# An antibody Fv against a helix-turn-helix domain

Our target was a helix-turn-helix domain protein from Posidoniimonas corsicana. The site combined helical surface with neighbouring loops, and mixed aromatic side chains with charged ones, most of them basic.

The target sequence: MQQTTRVLDSCRLPVIHIDTLAEHLRVERRWIINHWLKYDGPAGPCPHWRDGQNTFFHVGDLDEWTHRRCLPENR

The starting Fv: VH: EVQLVESGGGLVQPGGSLRLSCAASGFTLNIYEMHWVRQAPGKGLEWVASIYAFINFPYYADSVKGRFTISADTSKNTAYLQMNSLRAEDTAVYYCARSDIGDEGSSDAFDYWGQGTLVTVSS VL: DIQMTQSPSSLSASVGDRVTITCRASQSIDDDLAWYQQKPGKAPKLLIYSASSLYSGVPSRFSGSRSGTDFTLTISSLQPEDFATYYCQQDDIFPYTFGQGTKVEIK

Modelled complex:
Amino acid sequence: MQQTTRVLDSCRLPVIHIDTLAEHLRVERRWIINHWLKYDGPAGPCPHWRDGQNTFFHVGDLDEWTHRRCLPENR
Amino acid sequence: EVQLVESGGGLVQPGGSLRLSCAASGFTLNIYEMHWVRQAPGKGLEWVASIYAFINFPYYADSVKGRFTISADTSKNTAYLQMNSLRAEDTAVYYCARSDIGDEGSSDAFDYWGQGTLVTVSS
Amino acid sequence: DIQMTQSPSSLSASVGDRVTITCRASQSIDDDLAWYQQKPGKAPKLLIYSASSLYSGVPSRFSGSRSGTDFTLTISSLQPEDFATYYCQQDDIFPYTFGQGTKVEIK
Repeated sequence: MQQTTRVLDSCRLPVIHIDTLAEHLRVERRWIINHWLKYDGPAGPCPHWRDGQNTFFHVGDLDEWTHRRCLPENR
Repeated sequence: EVQLVESGGGLVQPGGSLRLSCAASGFTLNIYEMHWVRQAPGKGLEWVASIYAFINFPYYADSVKGRFTISADTSKNTAYLQMNSLRAEDTAVYYCARSDIGDEGSSDAFDYWGQGTLVTVSS
Repeated sequence: DIQMTQSPSSLSASVGDRVTITCRASQSIDDDLAWYQQKPGKAPKLLIYSASSLYSGVPSRFSGSRSGTDFTLTISSLQPEDFATYYCQQDDIFPYTFGQGTKVEIK
């Protein structure tokens, strides 16, 4: 069973690359880095992992984190 | 021509409420980050709240969290700041501003600002 | 939270002078720093973004630079219309924070 804060499980699918995420959100990659990956509020940073210059997310972790991030106490 | 016009400021007693509006023209609000920044009389600038309307993602300063709500209505091209439980220290000129977070240009910097609307909280 | 320490709080200079204003971040913010100009009774205007990039339509006498967590706004030859208060702001992480401002008076 996978920990909810795991950022290094590259074997679990589905995954999304940061550039694909940026395209979907209509933001620059830097916006995701600064406001999701560097987020230092109560919800913690957005779970992710890196392979060289590439950054990846599990889609389930994104869904959970964005929900948690948007709770009133964490906004 | 990009324009932001704030409205809804006024005099209110402590504990009261006000709703500020930021009507945008010359661009489509839904793909920009919108911000509220306030400036108390004779003081510096303080960031209050931001929202990225496309994904409905708000952010708040600790000083207003739980009392203020930022929102956007893309059909009216307008951002809002609902201010509840107002305190004397909320007295300020409130500016709305935007940032272009999707492309080159000013990055997260606030490239256009409105003229501001005054909120006075006084008994 | 990232504290932005801006200095000096005010200065007085003559037309044609070179003016520098400094801003120090309490931690690394990469190049995620903006400079704004605000005239009395008006909203701020963006001058510099990403520490050193000149915003469109801003006169070339304005420039920005970074050394580590120290940032500098320079006005190479002060003009009468540069009478204003200047603010730095970090846009690296929330909460966004501003310096306290530097009032520039022209004699």

Every structure and binding outcome here was computed, and none came from an assay. Numbering runs sequentially along each chain. Antibody residues carry VH or VL, and unprefixed residues belong to the target.

At the start, CDR-H2 lay against L25, R26 and the patch around W36 and R69. CDR-H3 reached V27, E28, W31 and H35, while VL aspartates paired with R30 and K38. We compared each mutant with the current lead, initially this Fv.

## The heavy loops around W36, H35 and R69

We began in VH, with F to Y at position 57 and D to Y at position 108. This mutant was predicted to show weaker binding than the current lead. VH F57 had nestled among W36, W65, T66, R69 and C70, and VH D108 had hydrogen-bonded to H35. A hydroxyl may be costly in that partly nonpolar patch, but the mutant could not be placed reliably on the target.

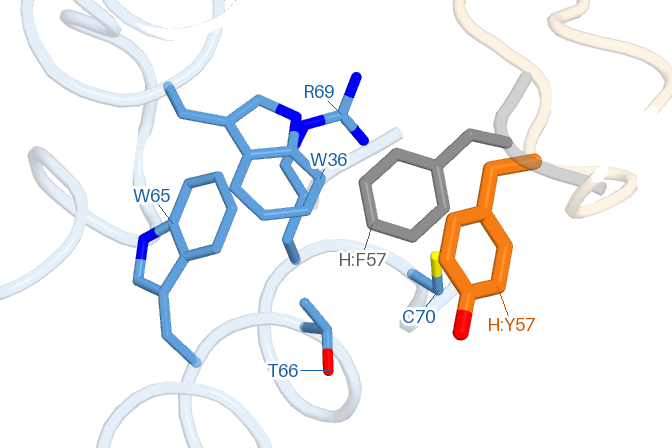
VH F to Y at position 57, laid onto the earlier pose near W36, W65 and R69, with the old side chain gray, the new one orange and target residues blue. The close-ups each come from a single predicted structure, whose polar contacts are dashed; the text follows the consensus of the predictions, so the two can differ.

Next came S to R at VH position 107 and D to H at VH position 108. The pair impaired predicted binding. VH S107 had only grazed R30, and the arginine found no lasting partner. VH H108 rested on R30 and W31, giving up the hydrogen bond to H35. VL gained contacts with N34, but extra positive charge near R30 may have outweighed them.

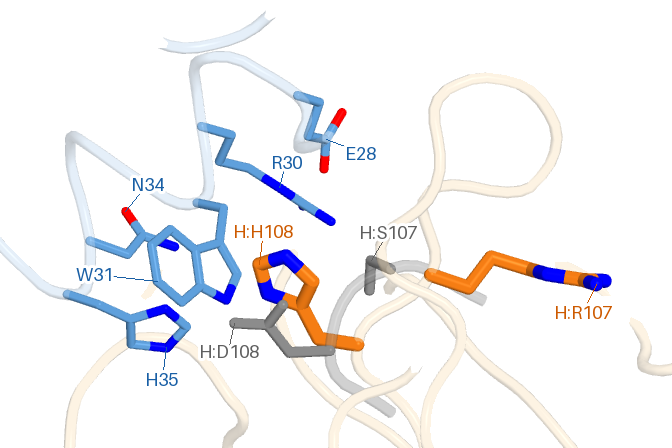
VH S to R at position 107 and D to H at position 108, with R30, W31 and H35.

With Y to R at VH position 59 and G to T at VH position 102, the Fv was expected to bind far less tightly. VH Y59 had leaned on R69, while VH G102 brushed R26, V27 and E28. An arginine facing R69 could be repelled, though we had no trustworthy structure to check.

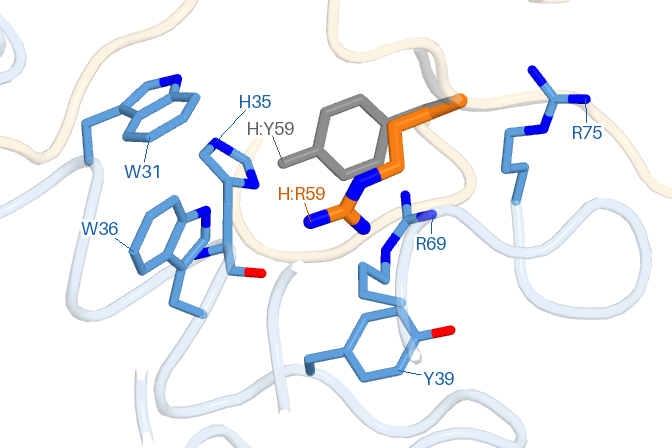
VH Y to R at position 59, laid onto the earlier pose near W36, R69 and R75.

Then F to Y at VH position 57 was combined with D to G at VH position 108. These swaps were expected to weaken binding greatly. Glycine could not keep the side-chain bond to H35, but the binding geometry was too uncertain to say more. Both mutants with VH Y57 had now fallen behind, casting suspicion on the hydroxyl without isolating it.

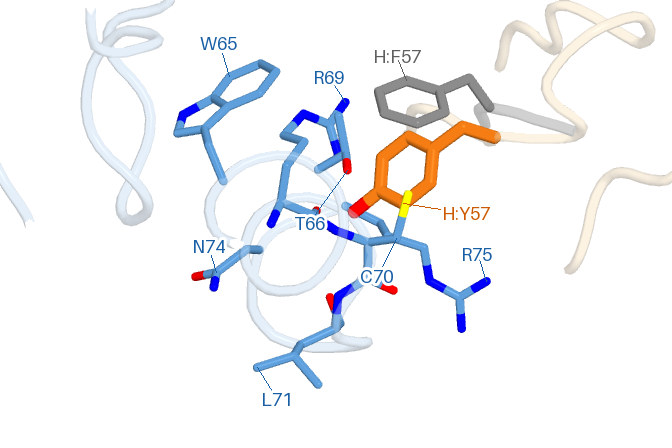
VH F to Y at position 57, laid onto the earlier pose near T66, R69 and C70.

For the mutant with Y to W at VH position 59 and I to Q at VL position 93, the predicted strength of binding shrank. The original side chains had packed against R69 and K38, respectively. The larger ring might crowd its surroundings, and glutamine offers less nonpolar surface, but no dependable complex emerged to test either idea.

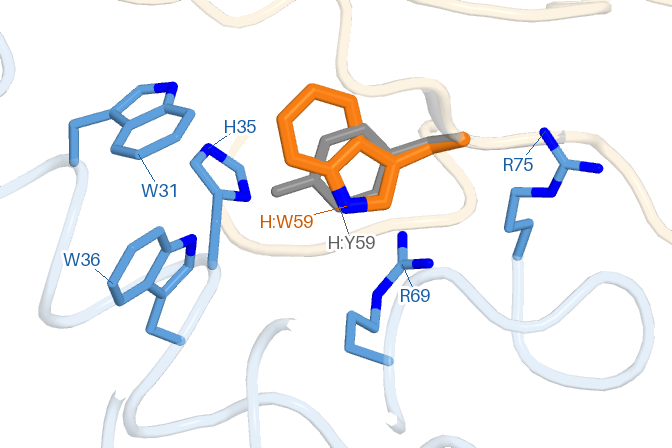
VH Y to W at position 59, laid onto the earlier pose near H35, W36 and R69.

## The stretch from L25 to W31

We moved to G to R at VH position 102, with D to G at VH position 108. Judged against the current lead, this mutant's modelled hold was firmer, and both swaps were carried forward. VH R102 lay against R26, which the glycine had hardly reached. VH G108 had no stable contact, and VL Y96 stopped packing on H35, but VH G105 and VH S107 gained hydrogen bonds to E28. Perhaps glycine's flexibility let CDR-H3 settle there, although either swap could have been responsible.

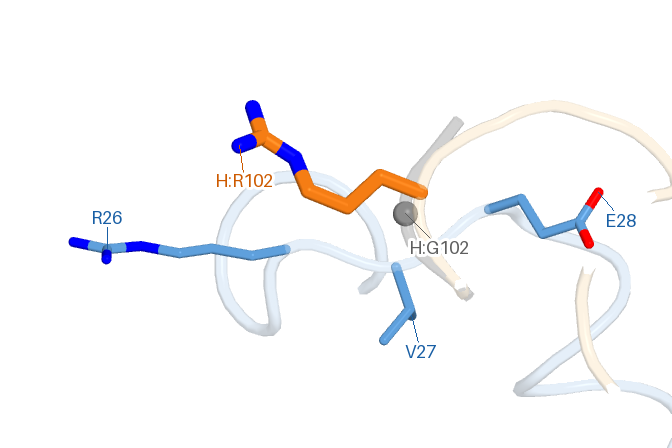
VH G to R at position 102, with R26, V27 and E28.

The mutant with F to L at VH position 54 and S to R at VH position 107 was predicted to bind more weakly than the current lead. Leucine kept the ring's contact with R26 but lost L25. VH S107 had hydrogen-bonded to E28 and packed on W31. Arginine formed a salt bridge with E28 instead, but also brought its charge close to R30. Hydrogen bonds to W31, R26 and R75 disappeared elsewhere.

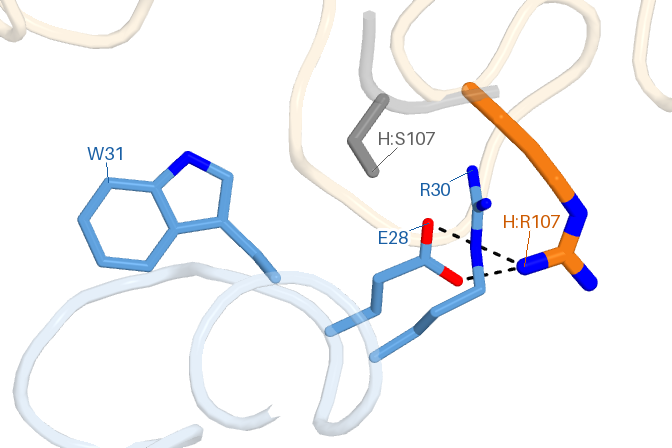
VH S to R at position 107, with E28, R30 and W31.

Next were R to P at VH position 102 and S to W at VH position 107. Together they severely impaired predicted binding. Proline restricts the backbone and lacks the reach that had served at R26, while tryptophan replaces a small E28-bonding hydroxyl with a bulky ring. Either could disturb CDR-H3, but the mutant's placement remained unresolved.

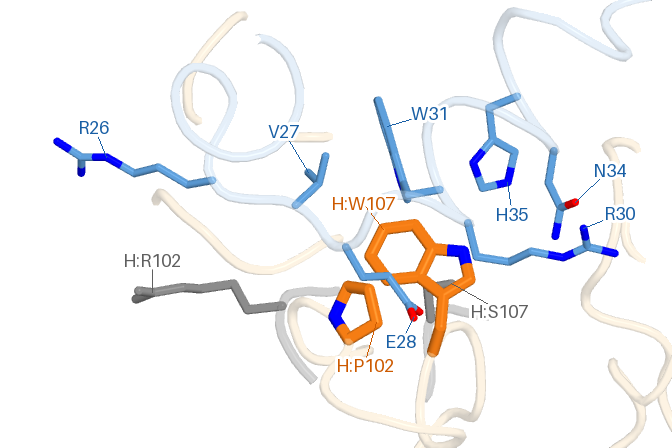
VH R to P at position 102 and S to W at position 107, laid onto the earlier pose near R26, E28 and W31.

With N to L at VH position 56 and S to K at VH position 107, the Fv was expected to bind much less tightly. VH N56 had scarcely touched C70, and leucine made no steady contact. The lysine left E28 for R30, packing on it and bonding through the backbone. VH I101 and VH G105 also lost their bonds to E28, and the acidic VH D103 approached it, suggesting that the loop had shifted.

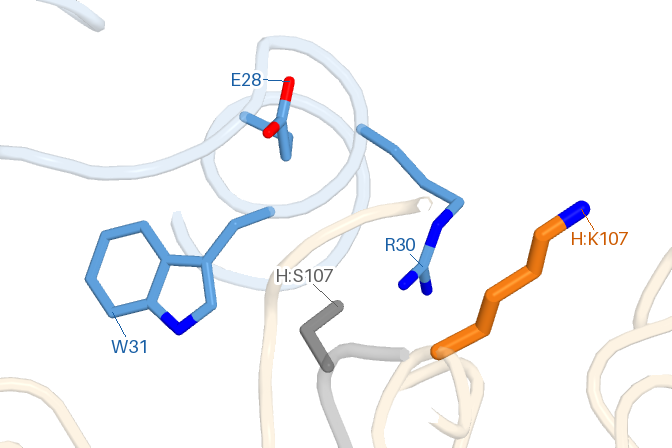
VH S to K at position 107, with E28, R30 and W31.

Then came F to E at VH position 54 and G to S at VH position 105, which were expected to weaken binding. Glutamate traded the ring's packing on L25 and R26 for a salt bridge with R26. VH positions 105 and 107 both lost backbone bonds to E28, and VH E104 drew near that like charge. An exposed salt bridge, competing with water, probably could not repay those losses.

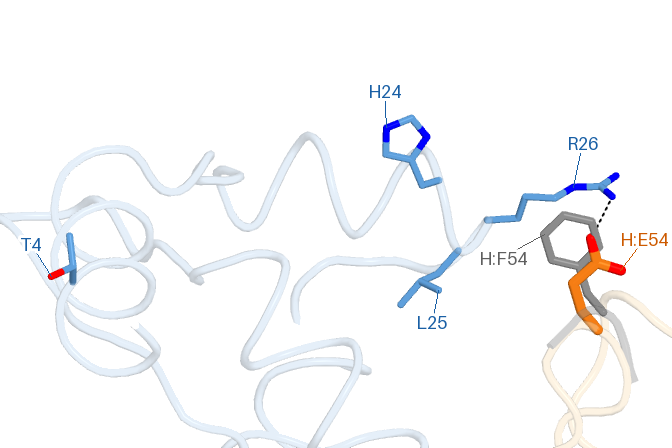
VH F to E at position 54, with H24, L25 and R26.

For N to S at VH position 56 with I to V at VH position 101, the computed strength of binding grew, and this became the current lead. VH S56 lost the faint touch on C70. VH V101 kept isoleucine's packing on V27 and W31 and its backbone bond with E28. Smaller side chains may have eased the fit, but the contacts did not explain the gain.

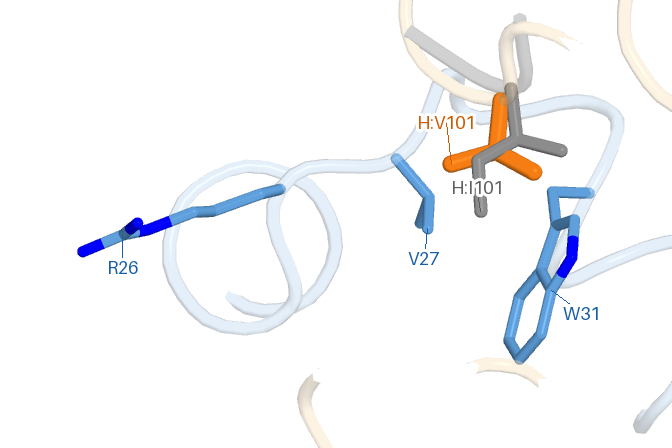
VH I to V at position 101, with R26, V27 and W31.

We then took V to I at VH position 101 with S to D at VH position 107. Against the current lead, the predicted hold was far looser. Serine had by now been hydrogen-bonding to both E28 and R30, whereas aspartate kept only a salt bridge with R30. VH positions 101 and 105 also lost their backbone bonds to E28. Since isoleucine had supported that bond earlier, an acid beside E28 seemed the likelier cause.

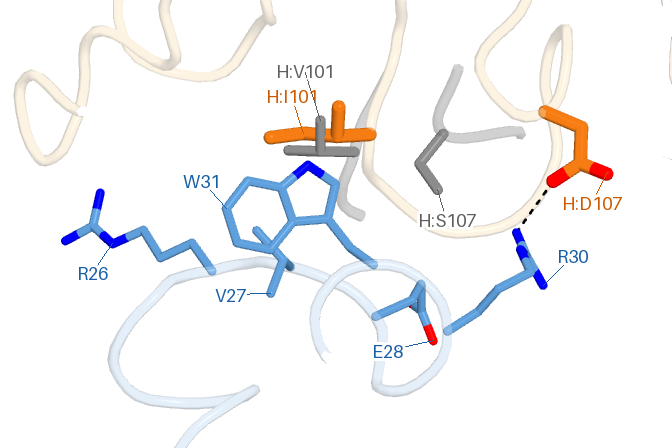
VH V to I at position 101 and S to D at position 107, with V27, E28 and R30.

## CDR-H2 and the light-chain loops

The mutant with P to I at VH position 58 and F to I at VL position 94 was predicted to show far stronger binding, and it became the current lead. VH position 58 exchanged a backbone bond to R69 for packing on R75, while VL I94 still rested on H35. VH I55 and VH F57 gained contact with W31, and VH F57 with H35, as some packing by VH Y52, VH F57 and VH Y59 fell away. Removing proline may have let CDR-H2 reseat itself, though neither swap was tested alone.

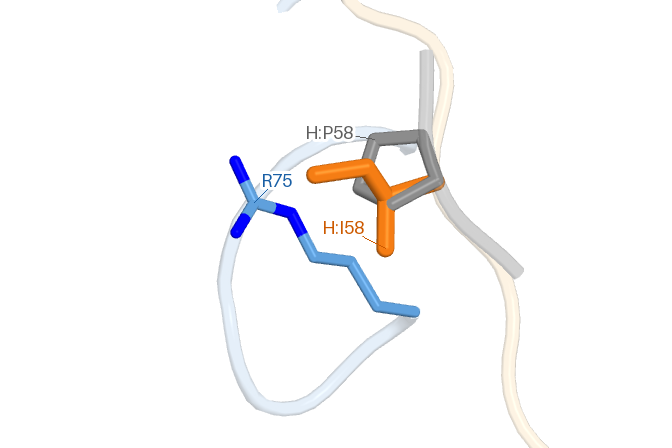
VH P to I at position 58, with R75.

Next came I to F at VH position 55 and D to E at VL position 32. They sharply impaired predicted binding. The longer acid retained R30 and N34 and added a salt bridge with K38. However, VH F55 kept L25 but lost W31, VH F54 left L25, and VH F57 left H35 and R69. The larger ring may have displaced its neighbours, despite some new packing.

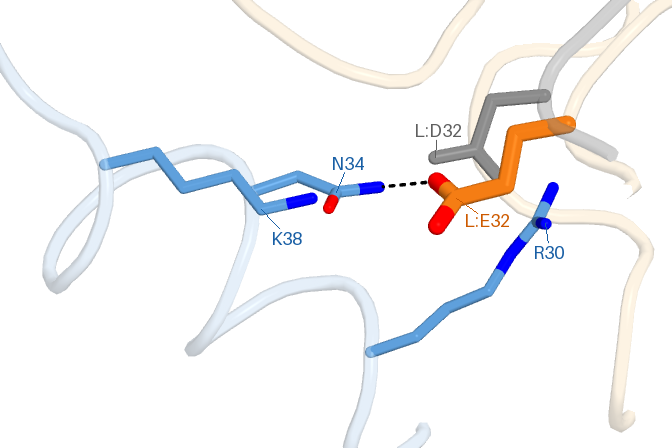
VL D to E at position 32, with R30, N34 and K38.

With G to L at VH position 105 and D to G at VL position 91, the Fv was expected to bind less tightly. VH G105 had made backbone bonds to E28 and R30. Leucine made neither, and VH S106 and VH S107 lost their bonds to E28. VL G91 gave up the salt bridge with R30 and the backbone bond to N34. Either loss could have mattered.

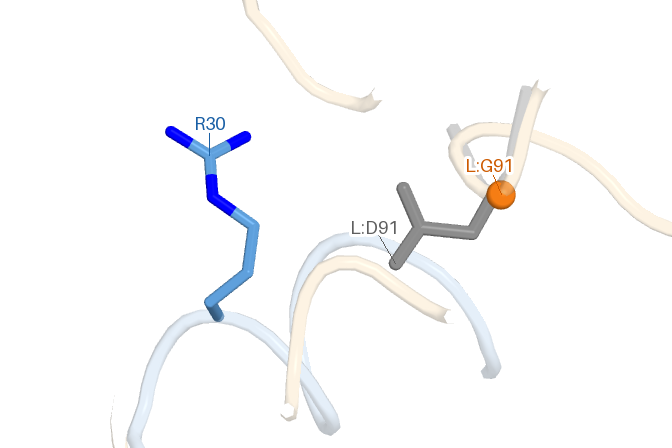
VL D to G at position 91, with R30.

The swaps S to A at VH position 106 and Y to T at VL position 96 were expected to leave binding about as it was, and the current lead stayed. VH A106 lost the backbone bond to E28, and VL T96 the bond to H35. VH S107 also released R30. However, VL D91 picked up H35 and VL S50 bonded to R30, which may have compensated.

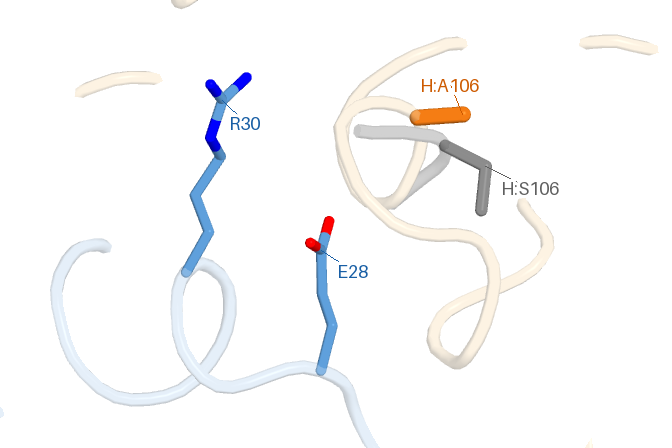
VH S to A at position 106, with E28 and R30.

## The whole interface

The best design carried VH S56, VH I58, VH V101, VH R102, VH G108 and VL I94. It was predicted to bind far more strongly than the starting Fv, with a confidently modelled interface.

Its sequence: VH: EVQLVESGGGLVQPGGSLRLSCAASGFTLNIYEMHWVRQAPGKGLEWVASIYAFISFIYYADSVKGRFTISADTSKNTAYLQMNSLRAEDTAVYYCARSDVRDEGSSGAFDYWGQGTLVTVSS VL: DIQMTQSPSSLSASVGDRVTITCRASQSIDDDLAWYQQKPGKAPKLLIYSASSLYSGVPSRFSGSRSGTDFTLTISSLQPEDFATYYCQQDDIIPYTFGQGTKVEIK

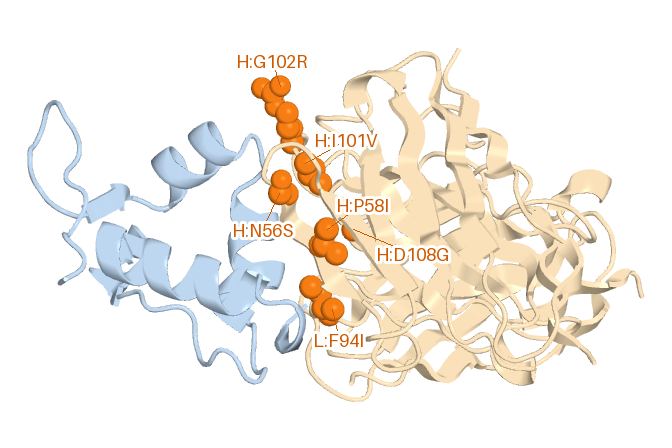
The final complex, with the target pale blue, the Fv pale orange and side chains that differ from the start as orange spheres.

So what did this target want? Because swaps came in pairs, the preferences at single positions remain inferences. The predictions favored aromatic and nonpolar packing from CDR-H2: VH Y52 and VH F54 along L25 to V27, VH I55 on L25 and W31, VH F57 against W31, H35, W36 and R69, VH I58 on R75, and VH Y59 at H35.

In CDR-H3, they favored compact VH V101 on V27 and W31, the long VH R102 against R26, glycines at VH positions 105 and 108, and VH S107 hydrogen-bonding to E28 and R30. In VL, they favored aspartates at positions 32 and 91 facing R30 and at positions 30 and 92 facing K38, with VL I94 on H35. VH S106 and VL Y96 appeared replaceable.

They disfavored mutants with a bulky or charged residue at VH position 107, a side chain at VH position 105, tyrosine at VH position 57, phenylalanine at VH position 55, or the replacements tried at VH positions 54 and 59. Above all, they argued against buying a new salt bridge at the cost of nonpolar packing or the hydrogen bonds around E28.